# Designing a minibinder against a Serratia tail fiber assembly protein

Target, a Serratia tail fiber assembly protein: MMKLDNLKRYQPEEPPFGENTLYLIDEHGRDWYEAQSKFTKAIKLAIDARGIIRSIATDVSTLFPENLSVVEVDSIPDACNIGGNWLYANGEVKEREPSRDEVIAQAEKLKAKKLSDAAIAIAPLQDAVDLGIATEAEIALLKEWKTYRVALNRVALDDGTGIEWPIFPHDHS

Starting binder: QKKDKKYKIKVEDEDGKTVQIFDATYENGKLNLDYKPIDDDGIYKVTIERDGGTNQFTAPSFKEAIAKIKYIILNQ

The two are predicted to dock like this:
Amino acid sequence: MMKLDNLKRYQPEEPPFGENTLYLIDEHGRDWYEAQSKFTKAIKLAIDARGIIRSIATDVSTLFPENLSVVEVDSIPDACNIGGNWLYANGEVKEREPSRDEVIAQAEKLKAKKLSDAAIAIAPLQDAVDLGIATEAEIALLKEWKTYRVALNRVALDDGTGIEWPIFPHDHS
Amino acid sequence: QKKDKKYKIKVEDEDGKTVQIFDATYENGKLNLDYKPIDDDGIYKVTIERDGGTNQFTAPSFKEAIAKIKYIILNQ
Repeated sequence: MMKLDNLKRYQPEEPPFGENTLYLIDEHGRDWYEAQSKFTKAIKLAIDARGIIRSIATDVSTLFPENLSVVEVDSIPDACNIGGNWLYANGEVKEREPSRDEVIAQAEKLKAKKLSDAAIAIAPLQDAVDLGIATEAEIALLKEWKTYRVALNRVALDDGTGIEWPIFPHDHS
Repeated sequence: QKKDKKYKIKVEDEDGKTVQIFDATYENGKLNLDYKPIDDDGIYKVTIERDGGTNQFTAPSFKEAIAKIKYIILNQ
């Protein structure tokens, strides 16, 4: 059973495929290109330091395993994917629950996207108001978006569960 | 890497919805990717298919997904 541990960039003293090729070496001094032929199982997995599956390949040469470990298995569950909820440990592939920190980080990313969307929507409406040419519909929509953004900034993310997101203003065409 | 190759690329968003499917070809040292640019951040899942194998990975933007595809193809 072949495993490469935490592959990092390096430059060999005599680069066999030229100086412009990106070379990787694992923690045990094994070169990525030399090691590829040692994989014999149908499926190769690139996993991070927590064992989370980040890439799945049938052809090992298509992996980009910088800062990852590479392992092999004969099969994976049909539902297995690279979405971040699948773990490799000790030859086994298992589904996992995201950690509390990961749930909070996902919520933070969603909040940032919602704030960005609000800023994009607000900018032209605010310009119309500032220029004195806003329609009544534009003034009303601006108030809706600003109300949404205020509520959104007040959303607490410290638990990751039970988050109530404010209702997204919709098109008032 | 000097082999001429043809690849089918599938890009999906975080919810698993297909964003694009396009061809990539590497011929005579020239790489051609037939995609429509997307200037948006988000988690994208990429599947690269060629004769005899597949590879899947994620990227934090469409631009990064394309960069990673190019890297993989050019370093084979």

Every structure and binding outcome here is computed by a model, and none is measured.

## Trial 1: p.Gly42Glu and p.Lys45Thr

The predicted verdict on p.Gly42Glu, in a loop, with p.Lys45Thr, in strand 4, is improved binding. The starting binder has no reliable placement, but this variant settles with Thr45 against target Ile82, while Glu42 makes no lasting contact. Threonine's methyl group may suit that hydrophobic spot, though neither swap is tested alone. This variant becomes the template, the best design so far.

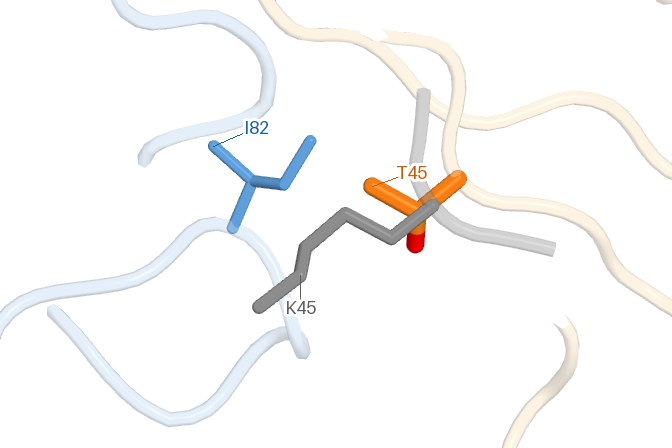
The p.Lys45Thr swap beside target Ile82, with the old side chain gray, the new one orange and target residues blue. Each close-up shows one of several predicted models, with close polar atoms joined by dashes; some don't hold up in repeat predictions, and the text doesn't count them.

## Trial 2: p.Tyr71Ile

The p.Tyr71Ile variant, altered in helix 1, is expected to gain affinity. Tyr71 has no consistent partner, whereas isoleucine lies against target Leu22 and Phe64. A compact hydrocarbon side chain apparently suits these nonpolar loop residues, even though binder Asn75 loses a backbone hydrogen bond to target Tyr33. Ile71 joins the template.

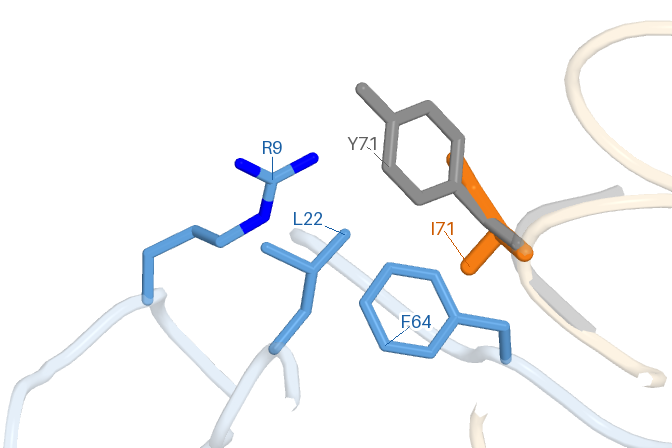
The p.Tyr71Ile swap with target Arg9, Leu22 and Phe64.

## Trial 3: p.Ile48Leu

For p.Ile48Leu, in strand 4, the computed binding call is improved relative to the template. Neither side chain keeps hold of the target here, so contacts do not explain the gain. Leu48 is carried forward.

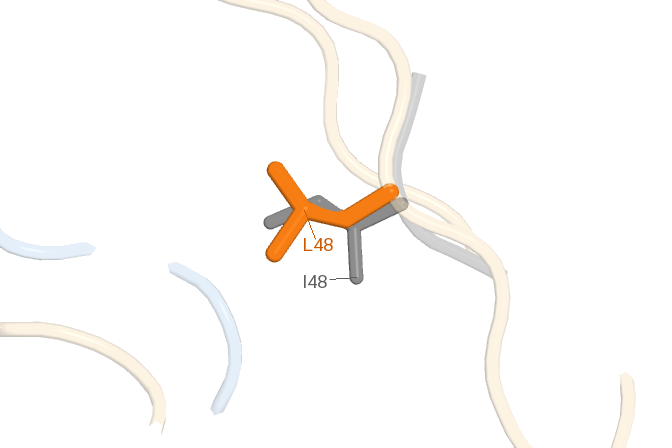
The p.Ile48Leu swap, with no target residue near enough to draw.

## Trial 4: p.Ile72Phe

Once p.Ile72Phe is introduced into helix 1, the design becomes a weaker binder in the model. Isoleucine rests on target Thr62, but phenylalanine meets Leu63 and Phe64, and the binder shifts. Binder Thr45 leaves target Ile82, Arg50 reaches target Thr62, and Gly52 replaces Thr54 in bonding to target Thr58. The ring may be too bulky for the original arrangement. Ile72 stays.

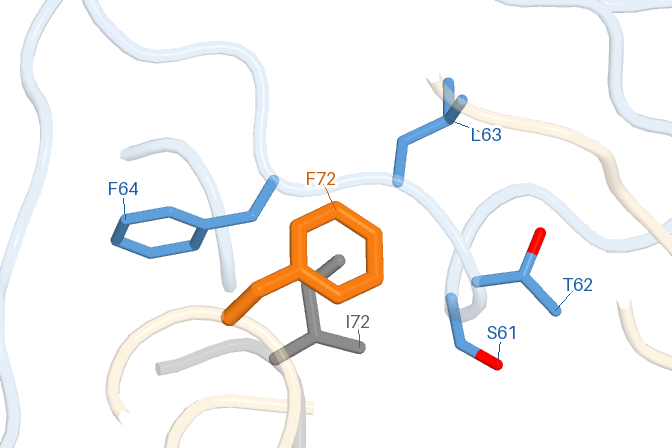
The p.Ile72Phe swap with target Ser61, Thr62, Leu63 and Phe64.

## Trial 5: p.Ile71Tyr

Relative to the template, p.Ile71Tyr is likely very detrimental to binding. Tyrosine touches target Leu22 and Phe64 just as isoleucine does, but binder Asn75 loses a hydrogen bond to target Tyr33, and Gln76 comes away from target Ser61. The larger side chain may unsettle the end of the helix. The template keeps Ile71.

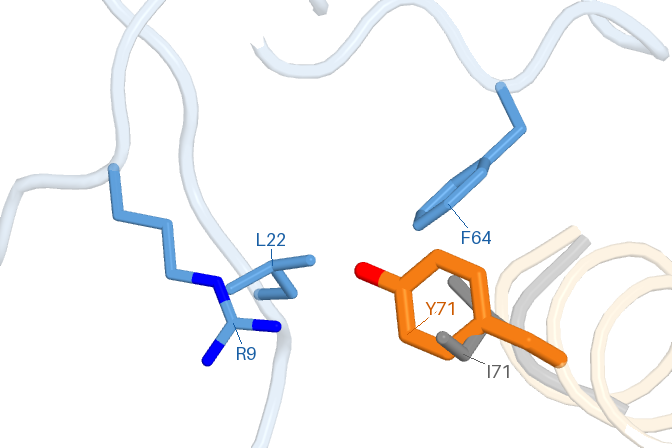
The p.Ile71Tyr swap with target Arg9, Leu22 and Phe64.

## Trial 6: p.Thr54Leu and p.Asn55Tyr

The modelled verdict on p.Thr54Leu with p.Asn55Tyr, both in strand 5, is greatly reduced binding. In the template, Thr54 pairs backbone to backbone with target Thr58, while Asn55 hydrogen-bonds to target Ser55 and the Thr62 backbone and nestles against Ala57 and Thr62. The variant cannot be placed reliably. Bulkier residues may crowd this close approach, and both are dropped.

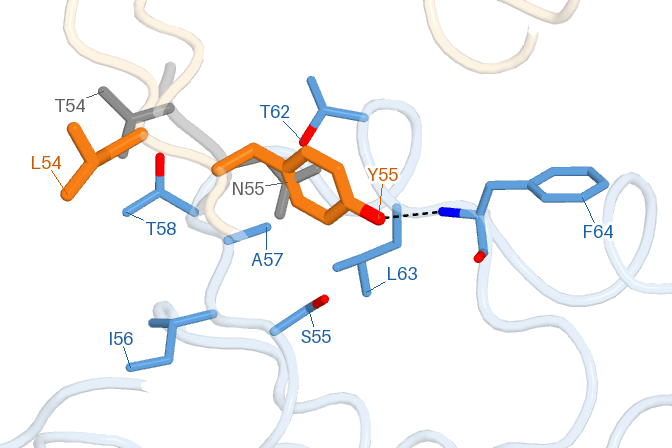
The p.Asn55Tyr and p.Thr54Leu swaps with target Ser55 to Thr58 and Thr62 to Phe64.

## Trial 7: p.Thr58Ala and p.Lys68Gln

The variant with p.Thr58Ala in strand 5 and p.Lys68Gln in helix 1 is predicted to gain affinity. Binder Thr58 leans on target Ile82, whereas alanine only grazes Ile82 and Arg54. Gln68 likewise brushes target Phe64, which lysine meets more fully, and binder Asn75 lets go of target Thr21 and Tyr33. These thinner contacts leave the gain unexplained. Both swaps enter the template.

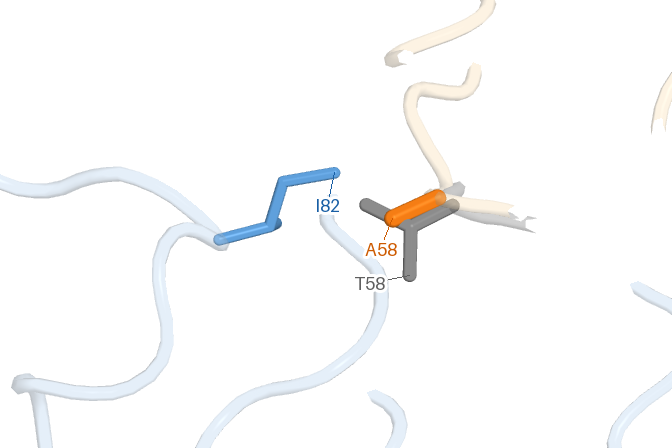
The p.Thr58Ala swap beside target Ile82.

## Trial 8: p.Lys5Arg, p.Thr18Val, p.Ile21Thr and p.Arg50Lys

For p.Lys5Arg (strand 1), p.Thr18Val (a loop), p.Ile21Thr (strand 2) and p.Arg50Lys (strand 4) together, the predicted binding call is improved. The first three make no persistent contact before or after. Arg50 forms a salt bridge with target Asp59 and a hydrogen bond to Ser61, while lysine merely skims Asp59. Elsewhere, binder Lys2 and Gln76 gain hydrogen bonds to target Thr21 and Ser61, respectively. No single swap can be credited, and all four are kept.

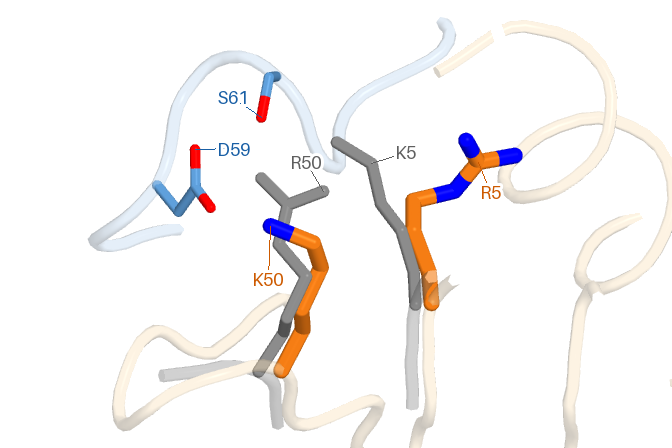
The p.Arg50Lys and p.Lys5Arg swaps, with target Asp59 and Ser61.

## Trial 9: p.Ile71Tyr

Once p.Ile71Tyr is introduced into this newer template, the design becomes a much weaker binder in the model. Ile71 here contacts target Phe64. Tyrosine adds Leu22, and binder Asn75 gains a backbone hydrogen bond to target Tyr33. Contacts therefore do not account for the loss, which may reflect the ring's shape. Ile71 remains.

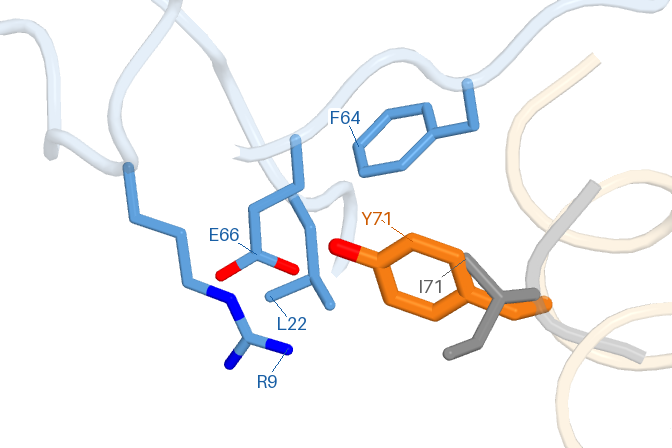
The p.Ile71Tyr swap with target Arg9, Leu22, Phe64 and Glu66.

## Trial 10: p.Phe57Leu and p.Asn75Phe

Pairing p.Phe57Leu in strand 5 with p.Asn75Phe in helix 1 is likely detrimental to binding. Either residue at 57 only brushes target Arg54, Ser55 and Ile82. Asn75 hydrogen-bonds to the target's Leu22 backbone and sits against Leu22 and Phe64. Phenylalanine touches Thr21, Leu22 and Tyr33, but its ring cannot make that bond, a possible cost. Binder Lys2 and Leu48 also lose target Thr21 and Thr62, respectively. Neither swap is kept.

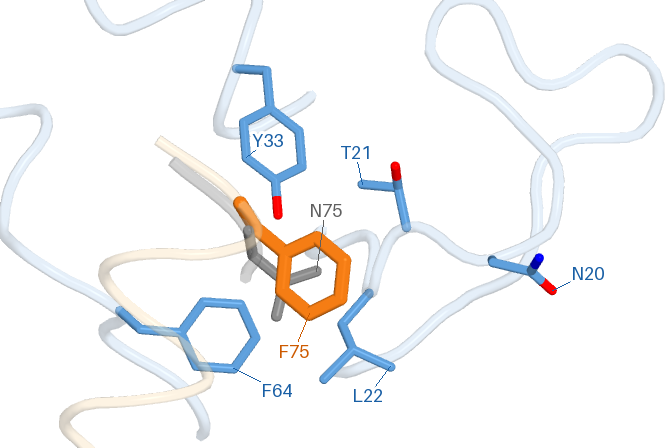
The p.Asn75Phe swap with target Asn20, Thr21, Leu22, Tyr33 and Phe64.

## Trial 11: p.Asn55Gln and p.Ile72Gln

The computed verdict on p.Asn55Gln with p.Ile72Gln is reduced binding. The longer Gln55 retains the bond to the target's Thr62 backbone and reaches Leu63, but misses Ser55. Polar Gln72 only skims target Thr62 and Phe64, plausibly a poor substitute for isoleucine's nonpolar contact. Binder Gln76 also loses its bond to target Ser61, although it gains contact with Thr62, and binder Ile43 meets target Lys109. The template stands.

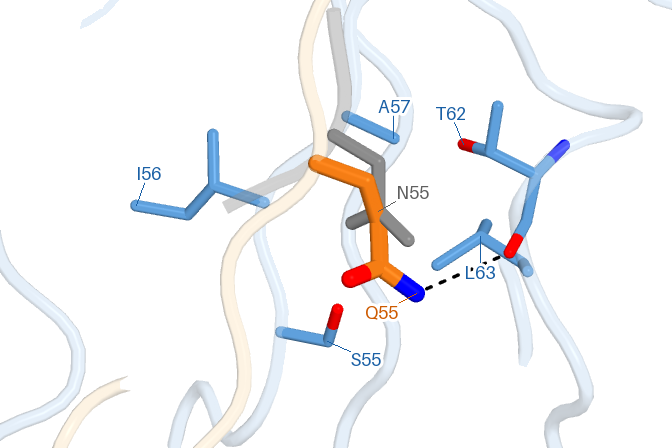
The p.Asn55Gln swap with target Ser55 to Ala57, Thr62 and Leu63.

## Trial 12: p.Gln56Thr and p.Ile71Tyr

The variant with p.Gln56Thr in strand 5 and p.Ile71Tyr is expected to lose affinity. Threonine preserves the backbone bonds to target Ser55 and Ile56 but, being shorter, no longer reaches Ile82. Tyr71 touches target Leu22 and Phe64 and hydrogen-bonds to Arg9 and Glu66, while binder Gln76 loses its close fit against target Ser61. The decline is milder than with tyrosine alone, perhaps owing to those new bonds. Both swaps are discarded.

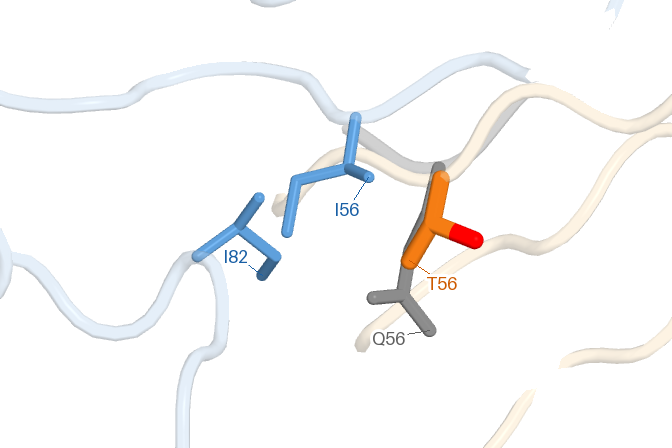
The p.Gln56Thr swap with target Ile56 and Ile82.

## Trial 13: p.Thr54Glu and p.Asn55Lys

For p.Thr54Glu with p.Asn55Lys, the modelled binding call is greatly weakened. The template's bonds from these positions to target Ser55, Thr58 and Thr62 give way to no dependable placement at all. Long, charged side chains may be costly to bury where the strands meet. The template is unchanged.

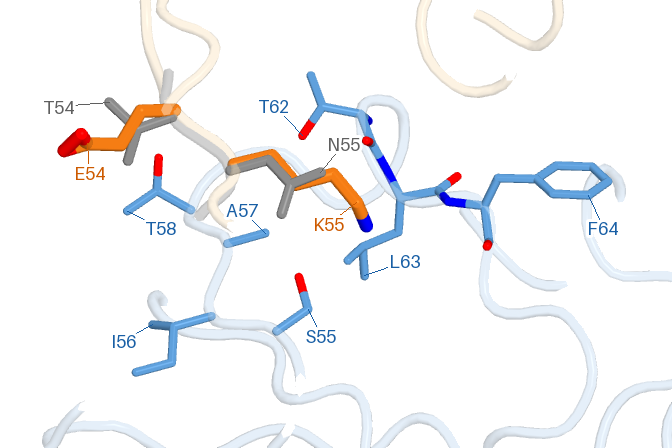
The p.Asn55Lys and p.Thr54Glu swaps, laid onto the template's pose, with target Ser55 to Thr58 and Thr62 to Phe64.

## Trial 14: p.Asn55Val and p.Gln56Glu

Once p.Asn55Val and p.Gln56Glu are introduced, predicted binding is neither clearly tighter nor weaker. Valine keeps contact with target Ala57 and Thr62 without asparagine's hydrogen bonds. Glu56 retains the backbone bonds but leaves target Ile82. Binder Lys2, Leu48 and Asn75 also lose contacts, perhaps offset by new salt bridges from binder Glu14 to target Lys109 and binder Lys50 to target Asp59. The template is retained.

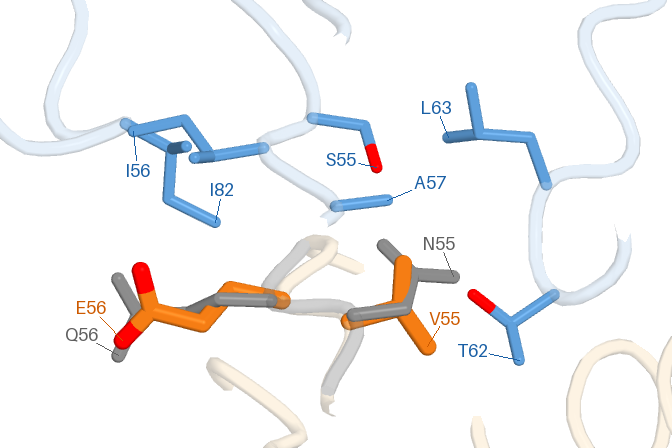
The p.Asn55Val and p.Gln56Glu swaps with target Ser55 to Ala57, Thr62, Leu63 and Ile82.

## Trial 15: p.Asn55Val and p.Phe57Gln

Combining p.Asn55Val with p.Phe57Gln is likely very detrimental to binding. Valine again touches target Ala57 and Thr62, and Gln57 grazes the same residues as phenylalanine. Binder Lys2 and Leu48 again lose their partners, while Ile71 gains target Leu22. The contrast with trial 14 casts suspicion on Gln57, although Glu56 may have compensated for valine there. Neither swap is adopted.

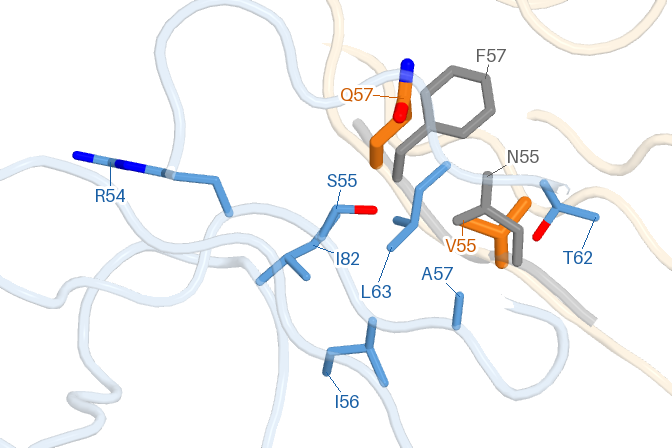
The p.Asn55Val and p.Phe57Gln swaps with target Arg54 to Ala57, Thr62, Leu63 and Ile82.

## Trial 16: p.Ile71Phe

The predicted verdict on p.Ile71Phe is greatly reduced binding. Phenylalanine adds target Leu22 to the Phe64 contact, while binder Lys2 loses its bond to target Thr21. Since phenylalanine lacks tyrosine's hydroxyl yet fares as poorly, the shared ring is the probable difficulty. Ile71 stays.

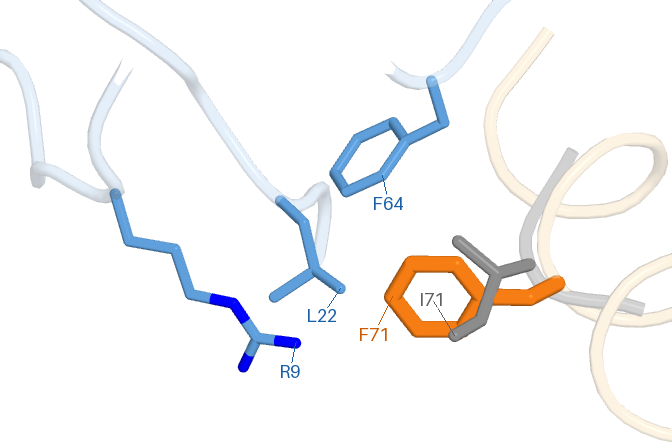
The p.Ile71Phe swap with target Arg9, Leu22 and Phe64.

## Trial 17: p.Ile43Val, p.Asn55Asp, p.Gln56Phe and p.Ile72Val

The variant combining the loop swap p.Ile43Val with p.Asn55Asp, p.Gln56Phe and p.Ile72Val is predicted to lose much of its affinity. In the template, Ile43 brushes target Lys109, Asn55 and Gln56 bond to the target strand, and Ile72 covers target Thr62. The variant finds no reliable position. Aspartate cannot donate asparagine's bond to a backbone carbonyl, which may contribute, but the four effects cannot be separated. None is kept.

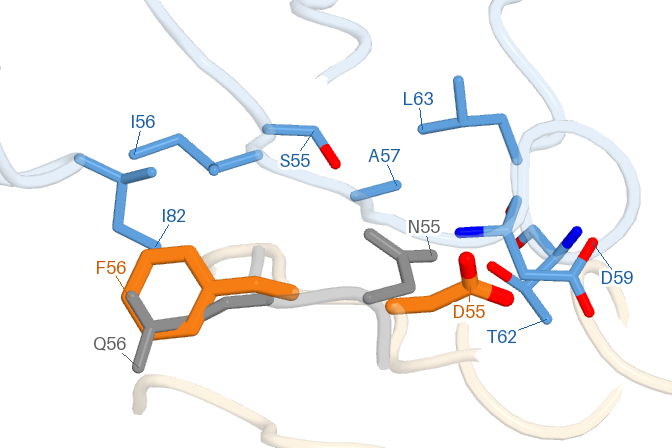
The p.Asn55Asp and p.Gln56Phe swaps, laid onto the template's pose, with target Ser55 to Ala57, Asp59, Thr62, Leu63 and Ile82.

## The resulting design and what the target wants

The best design is the template from trial 8, with a confidently modelled interface and far better predicted binding than the start.

Final binder: QKKDRKYKIKVEDEDGKVVQTFDATYENGKLNLDYKPIDDDEIYTVTLEKDGGTNQFAAPSFKEAIAQIKIIILNQ

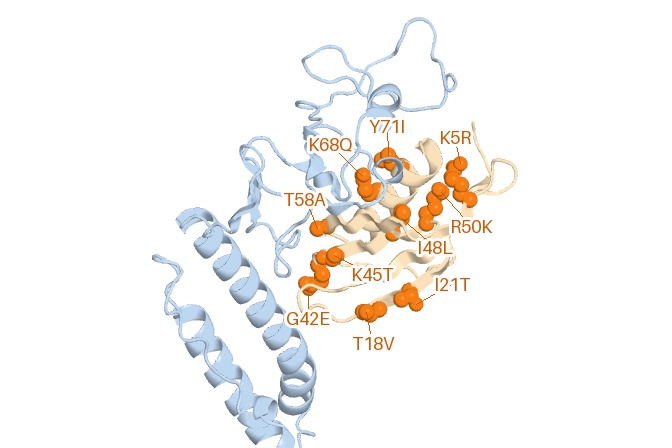
The final complex, with the target pale blue, the binder pale orange and side chains that differ from the start as orange spheres.

The predictions favor a binder strand paired with target Ser55 to Thr58, here through the backbones of Thr54 and Gln56. Position 55 suits a small, uncharged side chain: asparagine bonds to target Ser55 and Thr62, and valine is tolerated alongside Glu56. Binder Thr45 and Gln56 cover target Ile82, and Leu48 meets target Thr62.

On the helix, they favor isoleucine at 71, against target Phe64, and at 72, against target Thr62. Polar side chains complete the edge, with Asn75 bonding to the target's Leu22 backbone, Gln76 to target Ser61 and Lys2 to target Thr21.

The clearest thing to avoid is an aromatic ring at 71, even when it adds contacts, and phenylalanine at 72 is also disfavored. Bulky or charged residues at 54 and 55, and replacements for Phe57, look risky too, though that evidence comes only from combined swaps.